Client: How does a nanobody grip a surface crowded with acidic side chains, which are comfortable in water and costly to bury? My target is the UPF0102 protein A3E39_00830, from the bacterial candidate phyla.

The target sequence is: MTQERRDLGARGEDLAADFFVKRGFRVIAKNWRCRAGEIDLVVLKGVDLRVIEVKTRKSLGAGYPEEAVTNRKLDHMEAVIVDFLEHHPGLPEDVHFDVLAIVIAPTGVPSFRYIPDIE

The starting nanobody is: QVQLQESGGGLVQAGGSLRLSCAASGNISSIKAMGWYRQAPGKEREFVAGITKSGLKKYADSVKGRFTISRDNAKNTVYLQMNSLKPEDTAVYYCAVSSGYGVRNVGNMDYWGQGTQVTVSS

Predicted structure:
Amino acid sequence: MTQERRDLGARGEDLAADFFVKRGFRVIAKNWRCRAGEIDLVVLKGVDLRVIEVKTRKSLGAGYPEEAVTNRKLDHMEAVIVDFLEHHPGLPEDVHFDVLAIVIAPTGVPSFRYIPDIE
Amino acid sequence: QVQLQESGGGLVQAGGSLRLSCAASGNISSIKAMGWYRQAPGKEREFVAGITKSGLKKYADSVKGRFTISRDNAKNTVYLQMNSLKPEDTAVYYCAVSSGYGVRNVGNMDYWGQGTQVTVSS
């Protein structure tokens, strides 16, 4: 992963956290990792527990990054969230998997597309 | 292929309970999720509850708090405990399985049972 991609990914994850905080969610994890993989963002509002796949790109044309998540990525997200829940007792068992797609304009202004329940 | 054997449907009074079972057999090694779906007369088939191979549970909003999905891995059987039943729960309930995790979308399910009737009288 190039330095530019790493910086863009970190920027996107910060924007995603802010996106959900502004909508009343609490961020309970960022970049959680285990041997099965990693998940970008876990957010909670009451009993509404969501795992967010964050997809970010700079504006190089029209449109948002590909919103689809592969079955392999879903397998990894599933395995990681199971591990996460074992380490955080008391969280809701009904987990939603979502995508937040982010486009960052050359000016630095972000645009968002939120796709809930991608599963 | 995969064979699904459903049981536990029937007639019950409002406020009552039923427990549905679905046993999966055959070539089940690729199955990642199992779920329950229902279809009332004149309506589209809809998601009720699902459970993944890893044990994550998912519910439609209309049944949260009343229905509980569980799985017995040794028997490859999934259960749906339905409590506080209402007349609007009346439907044919179907078991289905998928090689993916996307249980909320009916179109993602690969194999279907024949269905079991649940009738809730007022």

Consultant: The site mixes those acids with hydrophobic residues. Initially, the binder's Lys32 pairs with the target's Asp75, while Lys58, Lys64 and Arg104 meet the target's Asp94 and Glu119. The binder's Thr52, Ser54, Leu56 and Tyr101 gather around the helix bearing Glu78. Numbering runs sequentially along each chain, without an antibody scheme. All structures and outcomes here are computed, and none comes from measurement.

Client: What does L56Q/N105S do to the binder?

Consultant: It ranks worse, with no reliable placement on the target. Leu56 in CDR2 originally rests against the target's Glu78, Ile81 and Val82, while Asn105 in CDR3 has no consistent partner. Polar glutamine may suit that greasy patch poorly, though the edits are not separated.

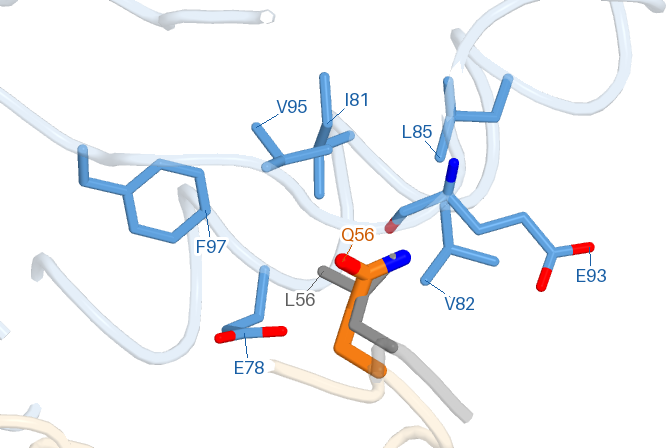
L56Q is shown near the target's Glu78, Ile81 and Val82, with the old side chain gray, the new one orange and target residues blue. Dashes in these pictures mark polar contacts in a single prediction; the discussion ignores those that don't recur across predictions.

Client: And K58S, in CDR2?

Consultant: Predicted binding is essentially unchanged, so the starting design remains the current lead. Serine gives up lysine's salt bridge to the target's Glu119 and only grazes Asp94 and Val95. That bridge apparently contributes little.

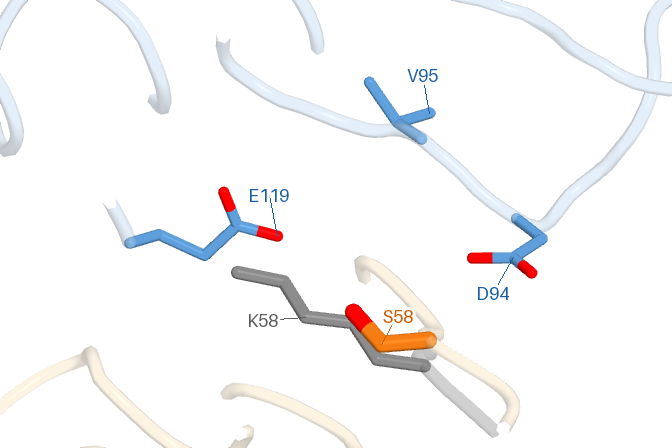
K58S is shown with the target's Asp94, Val95 and Glu119.

Client: What about K32R, in CDR1?

Consultant: Predicted binding is stronger, and this becomes the current lead. Arginine keeps the salt bridge to the target's Asp75 and also reaches Asn71, plausibly through its longer, broader side chain. Elsewhere, the binder's Leu56 gains contact with Phe97, while Lys58 no longer lies against Glu119.

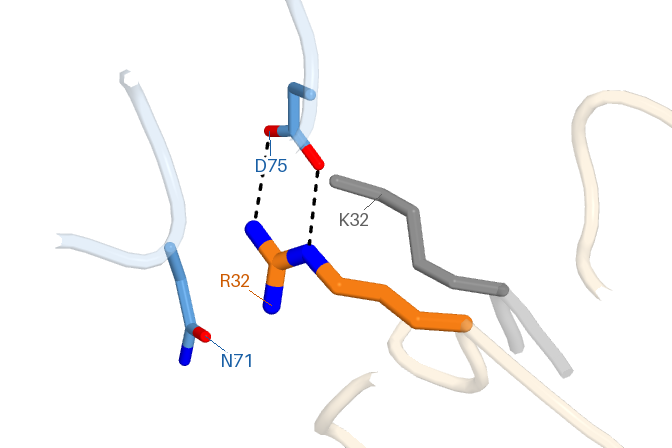
K32R appears beside the target's Asn71 and Asp75.

Client: How does T52K fare?

Consultant: It ranks worse and is dropped. Lysine replaces threonine's hydrogen bond and close contact with the target's Glu78 by salt bridges to Glu78 and Glu119. Meanwhile, the binder's Arg32 loses Asn71, although Lys58 and Tyr101 gain contacts. Perhaps the new bridges do not repay the cost of taking charges out of water.

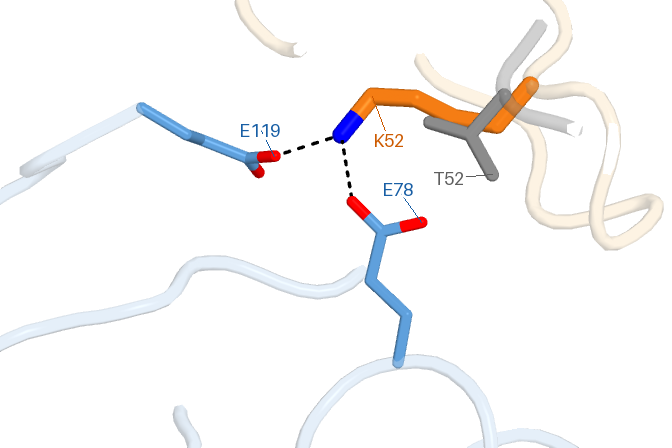
T52K is drawn with the target's Glu78 and Glu119.

Client: What happens with K58Y/Y101H?

Consultant: Predicted binding is improved, and both edits enter the current lead. Tyr58 trades a salt bridge for contact with the target's Asp94 and Val95, hydrogen bonding to the Val95 backbone. His101 in CDR3 retains tyrosine's hydrogen bond to Asp75 and its contact with Leu74 and Glu78, and now lies against Asn71. The binder's Arg104 also gains a bridge to Glu119. This variant alone cannot divide the credit.

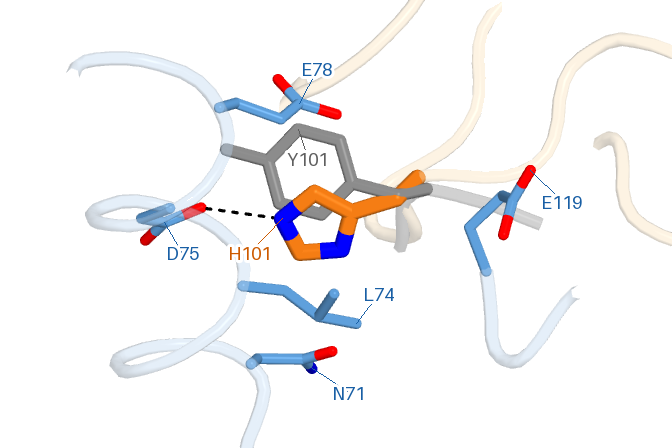
Y101H is shown among the target's Asn71, Leu74, Asp75 and Glu78.

Client: And R32K/Y58K?

Consultant: That ranks far worse. Lys32 still pairs with the target's Asp75 but loses Asn71, and Lys58 leaves Asp94 and Val95 for Glu119. The binder's Leu56 also loses Val82. Both positions now form salt bridges, which suggests that charge pairing cannot replace a close fit.

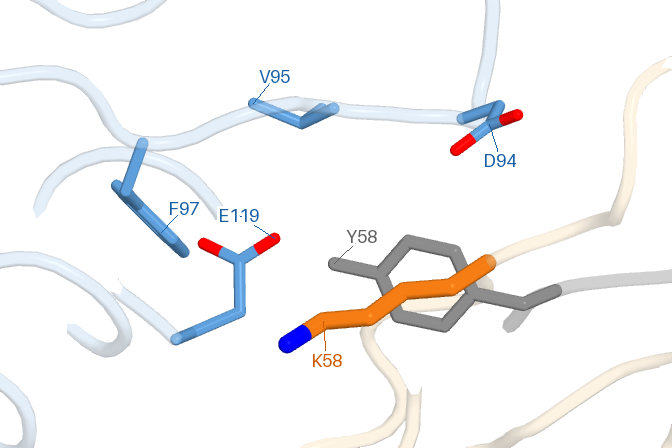
Y58K appears with the target's Asp94, Val95 and Glu119.

Client: What comes of T52K/S54A?

Consultant: This variant ranks better and becomes the current lead. Lys52 bridges the target's Glu78 and Glu119, this time also lying snugly along Glu78. Ala54 touches Glu78 as serine does, and the binder's His101 gains a hydrogen bond to the Asn71 backbone. Since T52K alone ranks worse in an earlier lead, lysine may depend on Ala54, the changes at 58 and 101, or both.

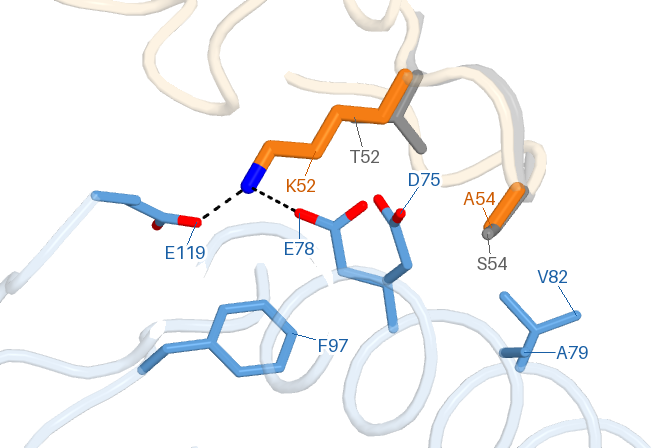
T52K and S54A are shown near the target's Glu78 and Glu119.

Client: How about A54D/L56V?

Consultant: Predicted binding is much weaker, and no dependable pose emerges. Aspartate would put a negative charge beside the target's Glu78, while valine may be too short to span Ile81, Val82 and Phe97 as leucine does. Either could be responsible.

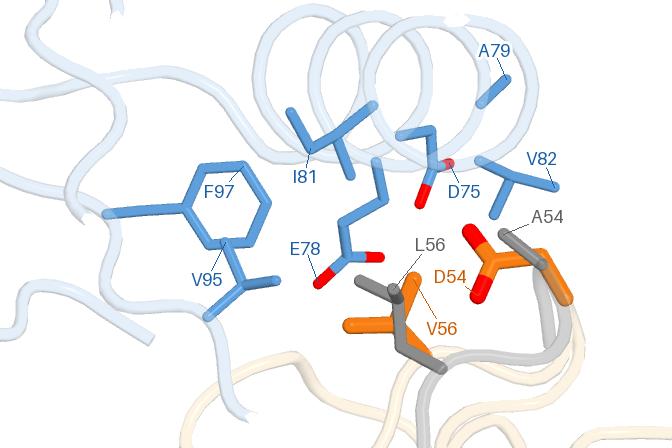
A54D and L56V are drawn with the target's Glu78, Ile81, Val82 and Phe97.

Client: And H101Y by itself?

Consultant: It ranks far worse. Tyrosine keeps much of histidine's contact and adds the target's Glu119, but loses hydrogen bonds to the Asn71 side chain and Asp75 backbone. The binder's Arg32 also sits less closely against Asp75. Histidine's compact ring, able to donate and accept hydrogen bonds, seems to fit this stretch of helix better.

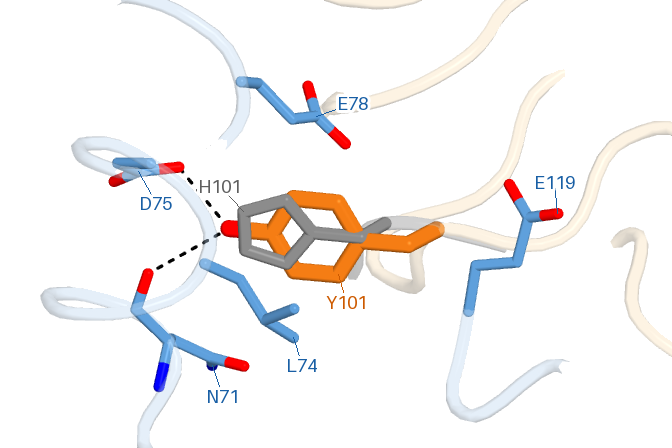
H101Y is shown with the target's Asn71, Leu74, Asp75, Glu78 and Glu119.

Client: What does L56Y/R104K give?

Consultant: Predicted binding is sharply reduced, leaving no trustworthy pose. Tyrosine may crowd leucine's hydrophobic patch, and lysine may not reproduce Arg104's bridges from CDR3 to the target's Asp94 and Glu119. Their effects cannot be told apart.

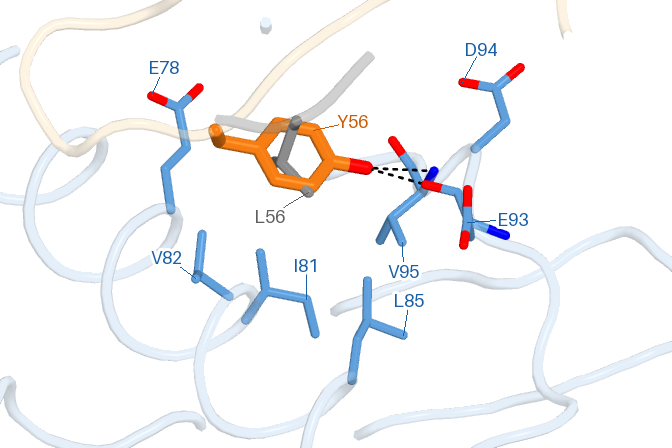
L56Y appears near the target's Ile81, Val82 and Leu85.

Client: What about Y58V?

Consultant: It ranks worse. Valine only brushes the target's Asp94, losing tyrosine's contact with Val95 and the backbone hydrogen bond. Hydrophobicity alone seems insufficient without tyrosine's reach and hydroxyl.

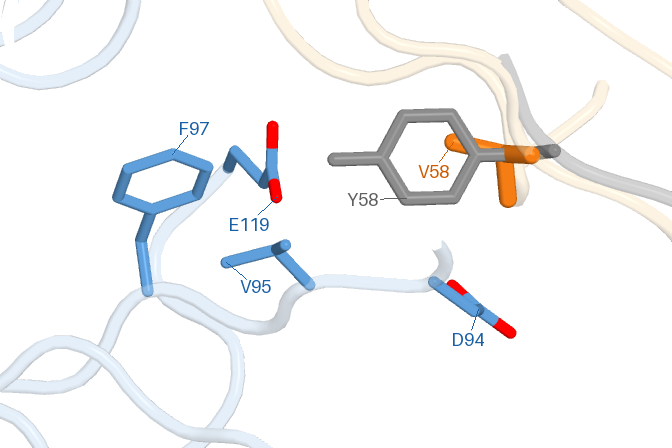
Y58V is drawn beside the target's Asp94 and Val95.

Client: And A33V/K52T?

Consultant: Predicted binding is weaker. Position 33 in CDR1 has no lasting target contact with either residue. Thr52 still touches the target's Glu78 but cannot form lysine's salt bridges, and the binder's His101 loses its hydrogen bonds to the Asn71 and Asp75 backbones. Lysine may help seat the interface, though an effect of Val33 remains possible.

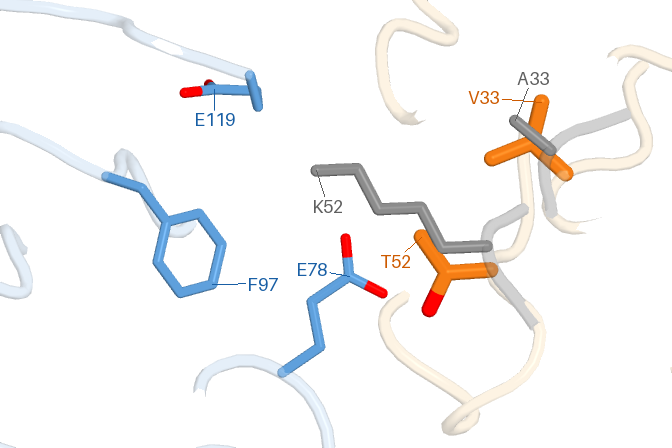
A33V and K52T are shown with the target's Glu78, Phe97 and Glu119.

Client: How does N108R, in CDR3, compare?

Consultant: It ranks about level, and the current lead stays. Asparagine has no regular partner, whereas arginine hydrogen bonds to the backbone of the target's Glu119. The binder's His101 loses its bond to the Asn71 backbone, possibly offsetting that gain.

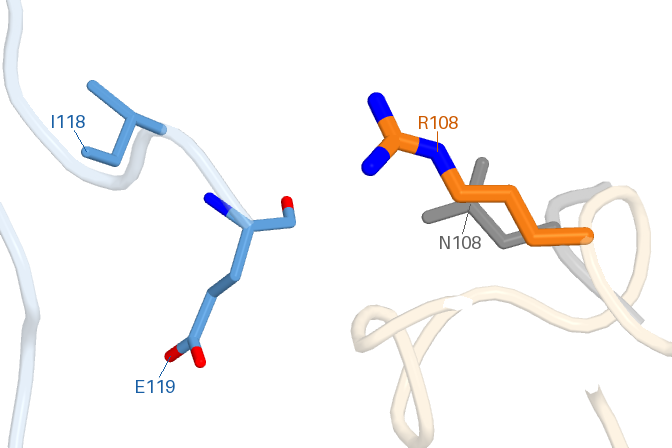
N108R appears with the target's Ile118 and Glu119.

Client: What happens with L56K/H101V?

Consultant: The variant ranks far worse and has no credible docked position. Lysine would bring charge to the target's Ile81, Val82 and Phe97, and valine's side chain cannot make histidine's hydrogen bonds to Asn71 and Asp75. Both are plausible causes.

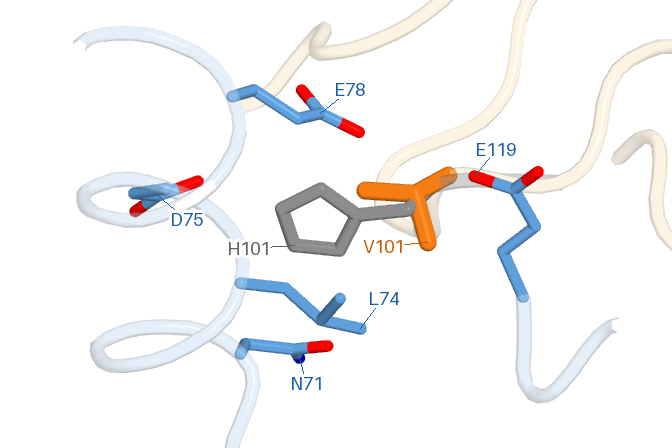
H101V is shown near the target's Asn71, Leu74 and Asp75, with the variant laid onto the earlier design's pose.

Client: And K52T/Y58K?

Consultant: Predicted binding is reduced. Thr52 hydrogen bonds to the target's Glu78 in place of lysine's bridges. Lys58 pairs with Asp94 and Glu119 and keeps the Val95 backbone bond, but lacks tyrosine's snug contact. The binder's Arg104 loses its bridge to Glu119, so the new charge may merely compete for an existing partner.

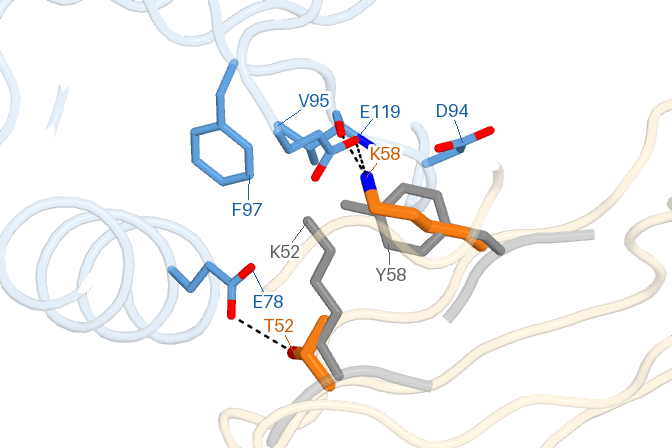
K52T and Y58K are drawn with the target's Glu78, Asp94, Val95 and Glu119.

Client: What about G102L, in CDR3?

Consultant: It ranks worse. Leucine lies against the target's Glu119, which glycine only skims. That added contact does not explain the result, though the loop may need glycine's flexibility, or the acid may resist being covered.

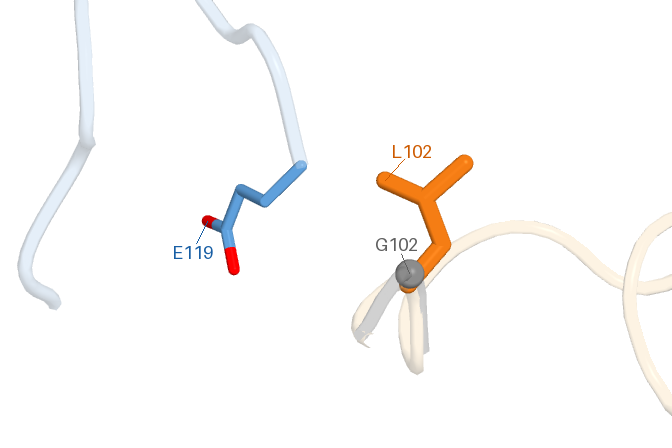
G102L is shown beside the target's Glu119.

Client: Which design comes out best overall?

Consultant: The current lead, carrying K32R/T52K/S54A/K58Y/Y101H. It ranks far better than the start, with moderate confidence in its predicted interface.

Its sequence is: QVQLQESGGGLVQAGGSLRLSCAASGNISSIRAMGWYRQAPGKEREFVAGIKKAGLKYYADSVKGRFTISRDNAKNTVYLQMNSLKPEDTAVYYCAVSSGHGVRNVGNMDYWGQGTQVTVSS

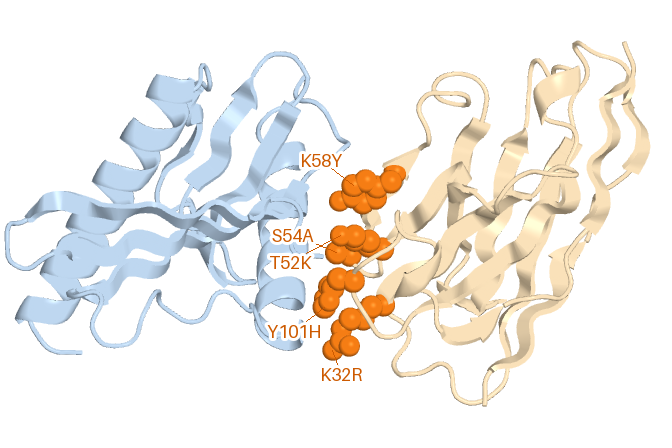
The final complex shows the target in pale blue, the binder in pale orange and side chains differing from the start as orange spheres.

Client: So what does this target want from a binder?

Consultant: The predictions favor positive charges that also fit closely. On the binder, that means Arg32 against the target's Asn71 and Asp75, and Lys52 between Glu78 and Glu119, when accompanied by Ala54, Tyr58 and His101. The binder's Lys64 and Arg104 retain bridges to Asp94, with Arg104 also reaching Glu119.

They also favor histidine at 101 for hydrogen bonding to the target's Asn71 and Asp75, and tyrosine at 58 for covering Asp94 and Val95 and bonding to the backbone. Leucine at 56 appears well matched to Ile81, Val82 and Phe97, although its replacements all come with other edits.

The predictions argue against tyrosine at 101, valine at 58 and leucine at 102, and more tentatively against an acid at 54. Avoid adding salt bridges for their own sake, especially where they displace close contact or existing hydrogen bonds.